# Designing a minibinder against a SAPR family response regulator

The target is a two-component SAPR family response regulator from Parvularcula, possibly a single domain of that protein.

Target sequence: MTEGQARRVANDLELTGNADTTLRGKRVLVAEDNVILSMHLSMMLEEAGATVMGPYPFVDEALGALAQESPDLAVLDYELATGNSRPIAKRLTDLSVPFAFFTSHDACDLEPWSTDAPVVCKPNTDETLIVTMTGLLGHDA

Starting minibinder: SEEEEESESARRRRRKMRRFVRRIVKIVKLYRRMKKEAGDDDVDEEEIIRNAREVLRSLFGEEGDPLVDDLRALLKQ

The predicted pose of the binder on its target:
Amino acid sequence: MTEGQARRVANDLELTGNADTTLRGKRVLVAEDNVILSMHLSMMLEEAGATVMGPYPFVDEALGALAQESPDLAVLDYELATGNSRPIAKRLTDLSVPFAFFTSHDACDLEPWSTDAPVVCKPNTDETLIVTMTGLLGHDA
Amino acid sequence: SEEEEESESARRRRRKMRRFVRRIVKIVKLYRRMKKEAGDDDVDEEEIIRNAREVLRSLFGEEGDPLVDDLRALLKQ
């Protein structure tokens, strides 16, 4: 057995075994005004091991939370009950907190804010979101 | 049978859709309970259904529309 073969086996096991706990110990802020989606996102993130900050349907609530604590990651919808999530994205950038957008409209043209954040455009599978969030944690070389 | 071979992925998708509908049922029932306990009796059921439809469409596209009917039926129980 070569070292390459051993490394490949270890990588395969990590991919197979860690998909459901890849966010263990991470705090994830959720900004989403759809009650059903926000509860679903929270459950999905918690199943992956995360602690959820929020969910916050209002921009001011999310900003207030960020003034108290810095999350490890965030998931933002483009539009919230009181406006778009731009102020939240700007604050996360200032805090060096990686985040992704998760939006159901053709808001994949989020370029107006010039962020480097990935956009998960619905109707992608919810697995795409978890893979995206995991990549933000440092698999994104 | 008359199904297509791509149907393994489609069958997995349909199983995910049905499982997800039951998850939404649980979420809606929990939301209603939380609103009632908070003394907020004016739950807008059509708004709840609209929110659930958005989620189903975001995940499954147009295949989410028939699932709304399933959701309504399950919530009547």

All structures and binding outcomes here are computed predictions, and none comes from a laboratory measurement.

## 1. Ile24 to Leu and Lys76 to Arg

In the binder, Ile24 of helix 1 rests against target Ile36, while Lys76 of helix 3 makes no lasting target contact. With Leu and Arg in their places, the variant is predicted to bind more tightly than the starting design, and it becomes the incumbent, the design to beat.

Leu24 only grazes Ile36, and Arg76 stays off the target. These contacts do not explain the gain, and neither replacement can be credited separately.

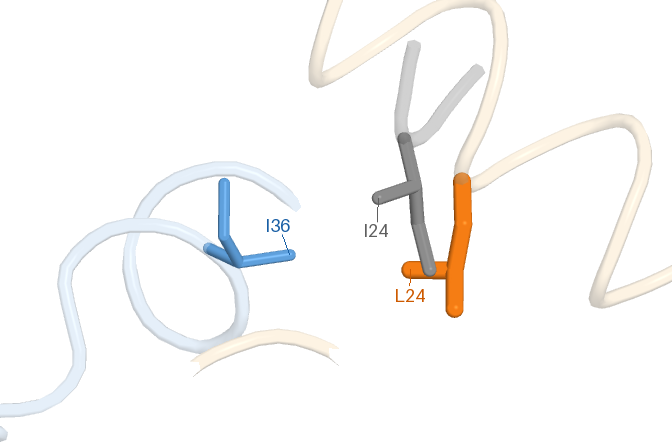
Ile24 to Leu beside target Ile36, with the old side chain gray, the new one orange and the target blue. Only one of the repeated predictions is pictured each time, with dashes for its possible hydrogen bonds; the text follows the consensus of the predictions, so the two can differ.

## 2. Leu67 to Met

Binder Leu67, in helix 3, lies outside the interface. If you replace it with Met, predicted binding stays about level, so the incumbent stands. Met67 also misses the target, and this exchange of hydrophobic side chains appears to matter little.

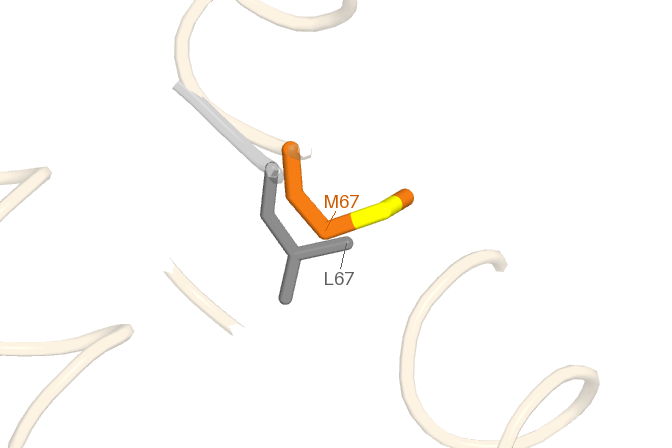
Leu67 to Met, with no target residue near enough to draw.

## 3. Leu30 to Ile

Binder Leu30, in helix 1, leans on target Met39. The predicted verdict on Ile here is neutral, and Leu stays. Ile30 keeps the same contact, probably because the flexible methionine accommodates either isomer.

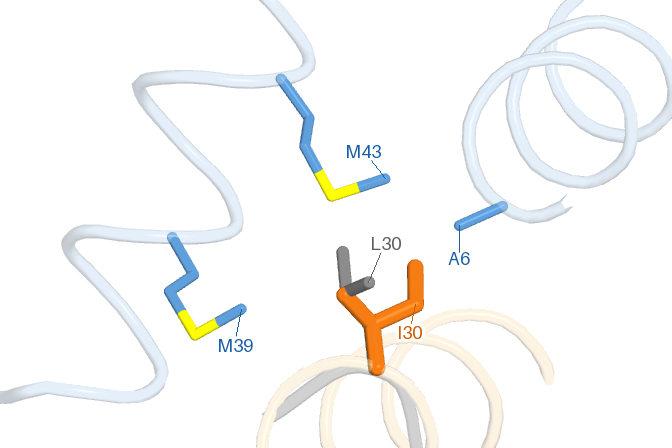
Leu30 to Ile near target Ala6, Met39 and Met43, with the old binder laid onto the new pose.

## 4. Arg19 to Tyr and Ile48 to Trp

Binder Arg19, in helix 1, has no regular partner on the target, and Ile48, in helix 2, brushes target Ile36. The variant with Tyr19 and Trp48 is expected to bind far less tightly than the incumbent and is discarded.

No reliable binding arrangement emerges, so its contacts are unknown. The bulky indole may crowd Ile36 or the binder's own helices, but the loss of Arg19 could also contribute.

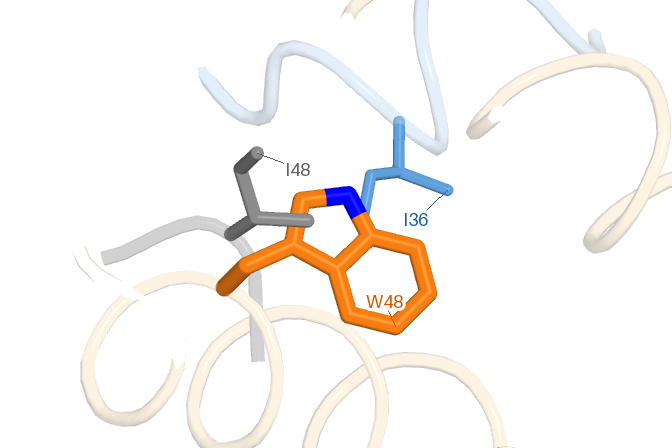
Ile48 to Trp beside target Ile36.

## 5. Phe60 to Trp

Binder Phe60, in helix 2, makes no sustained contact with the target. If you enlarge it to Trp, predicted binding improves, and this variant becomes the incumbent.

Trp60 just reaches target Pro123, and binder Ser58 gains a backbone-to-backbone hydrogen bond with target Asn124. With so light a direct contact, the larger ring probably helps by settling this part of helix 2 against the target loop.

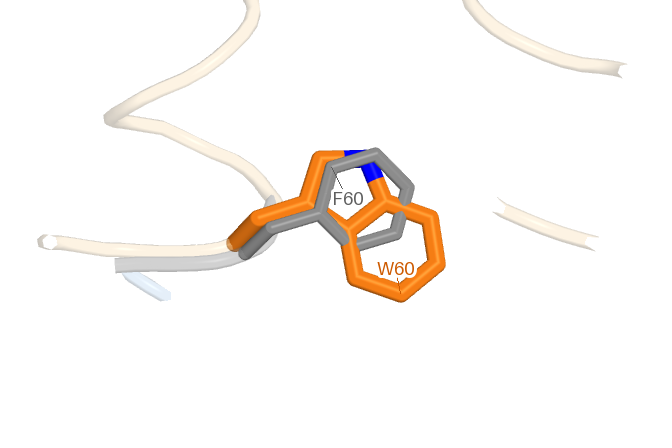
Phe60 to Trp, with the old binder laid onto the new pose and no target residue near enough to draw.

## 6. Val55 to Phe and Trp60 to Ile

In binder helix 2, Val55 nestles against target Ile36 and Leu37, and Trp60 skims target Pro123. The predicted verdict on Phe55 with Ile60 is a large loss, and both are rejected.

The variant cannot be placed on the target with confidence. A phenyl ring may be too big for the space Val55 occupies, and removing Trp60 may undo its earlier benefit. The two effects cannot be separated.

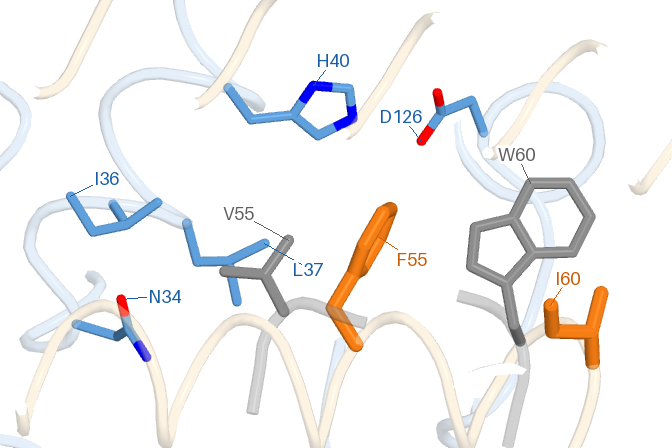
Val55 to Phe and Trp60 to Ile, laid onto the earlier pose near target Asn34, Ile36, Leu37, His40 and Asp126.

## 7. Phe20 to Leu

Binder Phe20, in helix 1, lies against target His40. Taken alone, the Leu variant is expected to bind about as tightly as the incumbent, which is retained. Leu20 meets His40 only faintly, suggesting that the fuller aromatic contact contributes little.

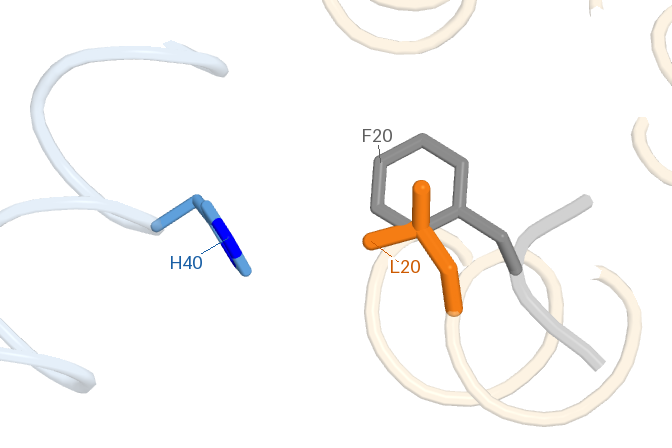
Phe20 to Leu beside target His40.

## 8. Leu59 to Phe

Binder Leu59, in helix 2, makes glancing contacts with target His40, Phe102, Pro123, Asn124 and Asp126. If you replace it with Phe, predicted binding rises sharply, giving a new incumbent.

Phe59 sits firmly against target Leu37, His40, Phe102, Thr125 and Asp126. These residues appear to form a recess that leucine fills only loosely. The broader, rigid ring probably buries more nonpolar surface and suits the neighboring rings of His40 and Phe102.

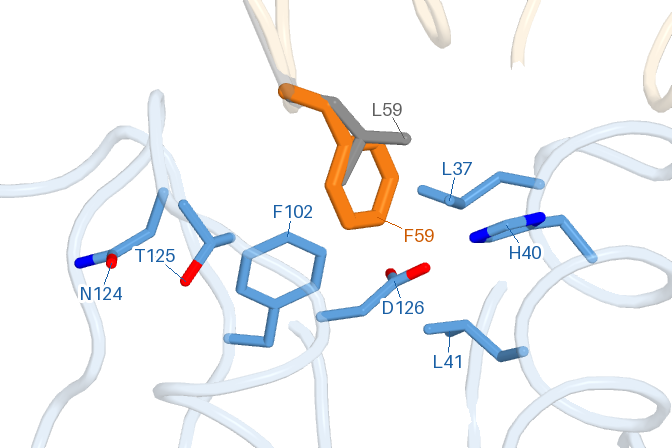
Leu59 to Phe among target Leu37, His40, Leu41, Phe102, Asn124, Thr125 and Asp126.

## 9. Ala52 to Leu and Ser58 to Met

In binder helix 2, Ala52 lightly touches target Ile36, while Ser58 rests on target Lys122 and forms the backbone hydrogen bond to Asn124. The predicted verdict on Leu52 with Met58 is a large loss, so the incumbent stands.

The binder shifts on the target, and neither new residue holds a contact. Both replacements add bulk where a small side chain may be needed for close approach, and either could be responsible.

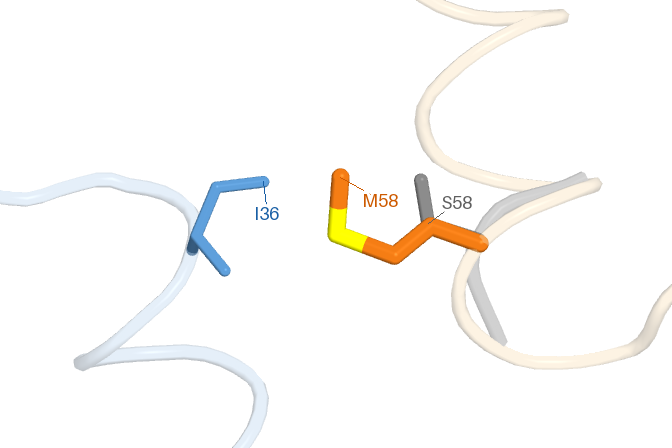
Ser58 to Met, with target Ile36 drawn and the old binder laid onto the new pose.

## 10. Val28 to Ile and Asp40 to Glu

Binder Val28, in helix 1, grazes target Ile36, and binder Asp40 sits in a loop clear of the target. The variant with Ile28 and Glu40 is predicted to match the incumbent and is not adopted. Ile28 still only grazes Ile36 and Glu40 finds no partner, so the added length seems to go unused.

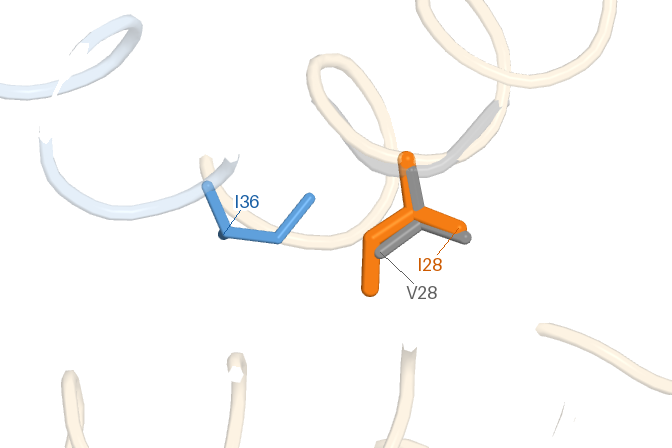
Val28 to Ile beside target Ile36.

## 11. Tyr31 to Leu

Binder Tyr31, in helix 1, covers target Val35, Ile36 and Met39. If you replace it with Leu, predicted binding holds roughly steady, and Tyr stays. Leu31 loses Met39 but keeps Val35 and Ile36, so nonpolar cover for those residues may be enough, without a ring or hydroxyl.

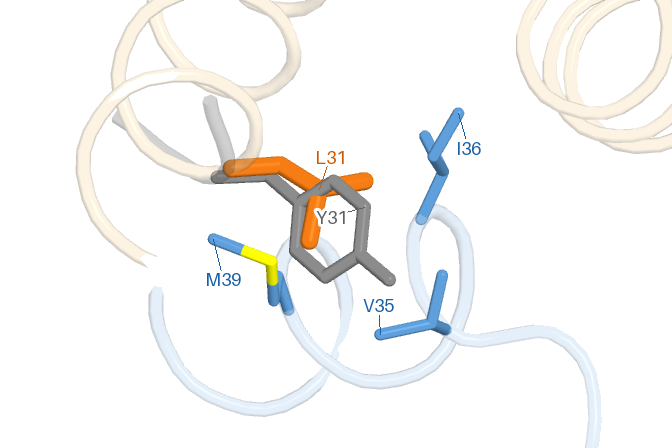
Tyr31 to Leu near target Val35, Ile36 and Met39.

## 12. Asn51 to Leu and Glu54 to Asp

In binder helix 2, Asn51 lies against target Asn34 and Ile36 and hydrogen-bonds to Asn34 through its backbone. Binder Glu54 also hydrogen-bonds to Asn34. The predicted verdict on Leu51 with Asp54 is neutral, and neither is kept.

Leu51 preserves the contacts of Asn51, as a backbone bond needs no polar side chain. The shorter Asp54 loses its hydrogen bond, which may be worth little where water can take its place.

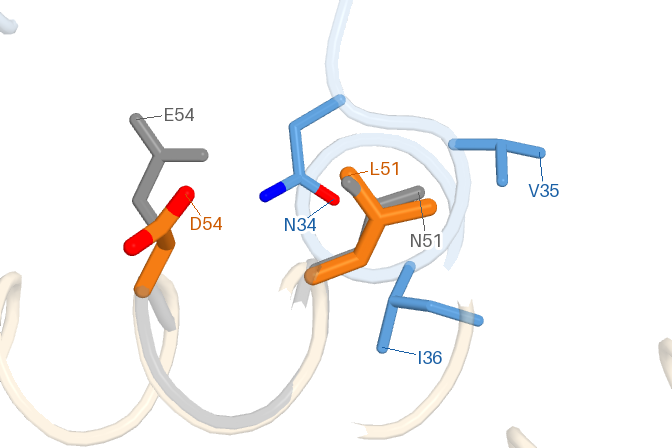
Asn51 to Leu and Glu54 to Asp near target Asn34, Val35 and Ile36.

## 13. Asp69 to Pro

Binder Asp69, in helix 3, does not engage the target. Taken alone, the Pro variant is expected to bind about as tightly as the incumbent, which remains in place. Pro69 makes no contact either, although binder Val28 now presses more closely on target Ile36. Proline often disrupts helices, but any local distortion here seems to spare the interface.

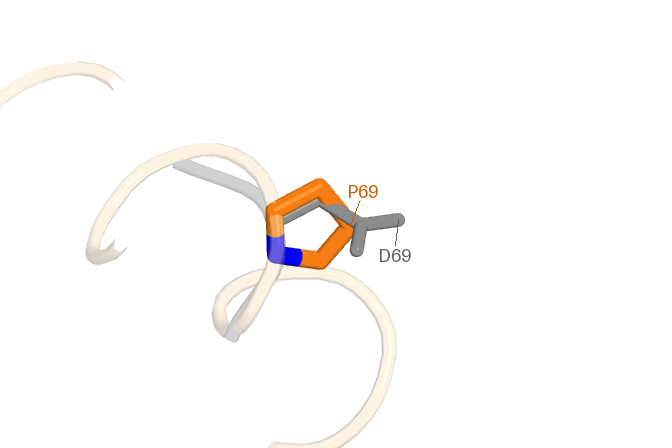
Asp69 to Pro, with no target residue near enough to draw.

## 14. Arg12 to Glu and Ala73 to Glu

Binder Arg12, in helix 1, and Ala73, in helix 3, both lack target partners. If you replace both with Glu, predicted binding is essentially unchanged, and the incumbent stays. Neither glutamate engages the target, which probably explains why the shift toward negative charge is tolerated.

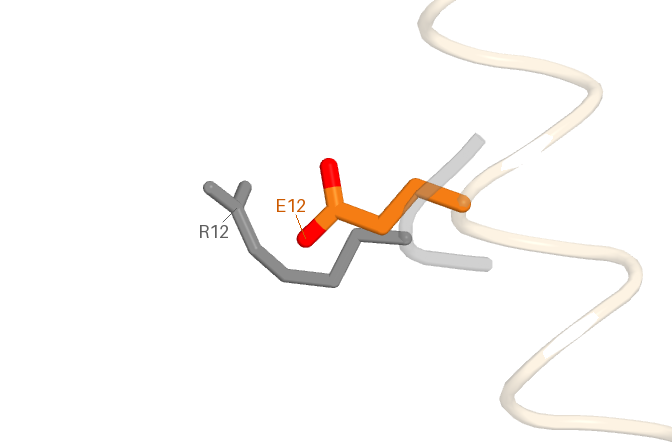
Arg12 to Glu, with no target residue near enough to draw.

## 15. Ser58 to Ile and Phe59 to Val

Binder Ser58 meets target Lys122 and Asn124, while its helix 2 neighbor Phe59 occupies the recess around target Leu37, His40 and Phe102. The predicted verdict on Ile58 with Val59 is a large loss, and the variant is dropped.

Ile58 now lies against Phe102, and the backbone bond to Asn124 is gone. Val59 merely brushes Lys122, Pro123 and Asn124. Removing the ring is a likely cause, given the earlier gain from Leu59 to Phe, but enlarging position 58 may share the blame.

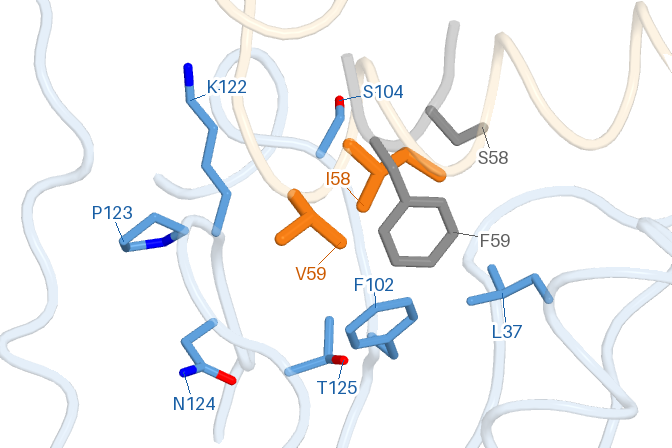
Ser58 to Ile and Phe59 to Val near target Leu37, Phe102, Ser104, Lys122, Pro123, Asn124 and Thr125.

## 16. Lys16 to Arg and Asn51 to Leu

Binder Lys16, in helix 1, just reaches target Glu127, and binder Asn51 contacts target Asn34 and Ile36. The variant with Arg16 and Leu51 is predicted to bind about as tightly as the incumbent and is not carried forward.

Arg16 loses touch with Glu127, suggesting that this contact is marginal. Leu51 again preserves both the packing and the backbone bond to Asn34.

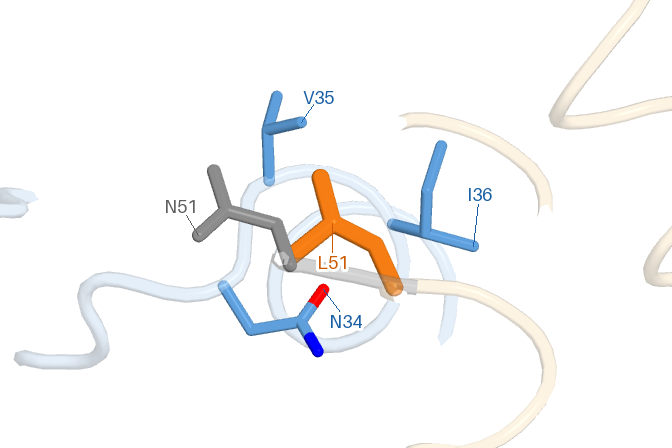
Asn51 to Leu near target Asn34, Val35 and Ile36.

## The final design and what the target favors

The best design is variant 8, which carries Ile24 to Leu, Lys76 to Arg, Phe60 to Trp and Leu59 to Phe. It is predicted to bind far better than the starting design, with a confidently modelled interface.

Final sequence: SEEEEESESARRRRRKMRRFVRRLVKIVKLYRRMKKEAGDDDVDEEEIIRNAREVLRSFWGEEGDPLVDDLRALLRQ

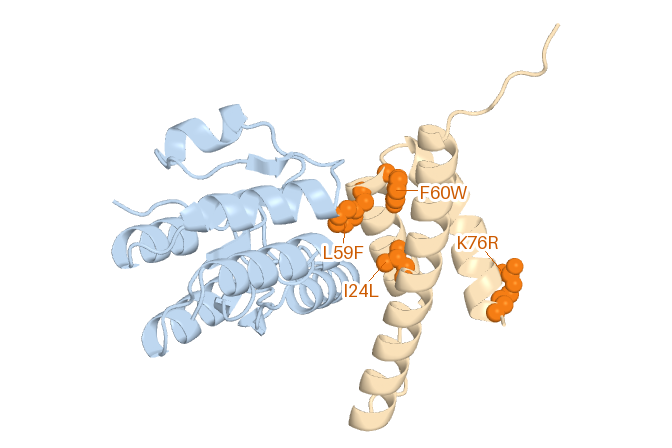
The final complex, with the target pale blue, the binder pale orange and side chains that differ from the start as orange spheres.

The predictions favor a binder whose helix 1 covers the target's helical face from Val35 to Met43. Binder Ile27 lies against target Ile36, Met39, His40 and Met43, while binder Arg23 hydrogen-bonds to His40 and forms a salt bridge with Glu47. Neither is varied here, so their importance is inferred from contacts alone. Around them, binder positions 20, 30 and 31 accept other hydrophobic side chains.

The clearest preferences lie in binder helix 2. They are Phe at 59, filling the recess by target Leu37, His40 and Phe102, and Trp at 60, which accompanies the backbone bond from Ser58 to target Asn124. Val55 adds nonpolar contact with target Ile36 and Leu37, and position 51 bonds to target Asn34 through its backbone as either Asn or Leu.

The predictions argue against shrinking the aromatic residues at binder positions 59 and 60 or adding bulk at 48, 52, 55 and 58, although these warnings come from paired replacements. Changes confined to positions away from the interface bring no predicted benefit.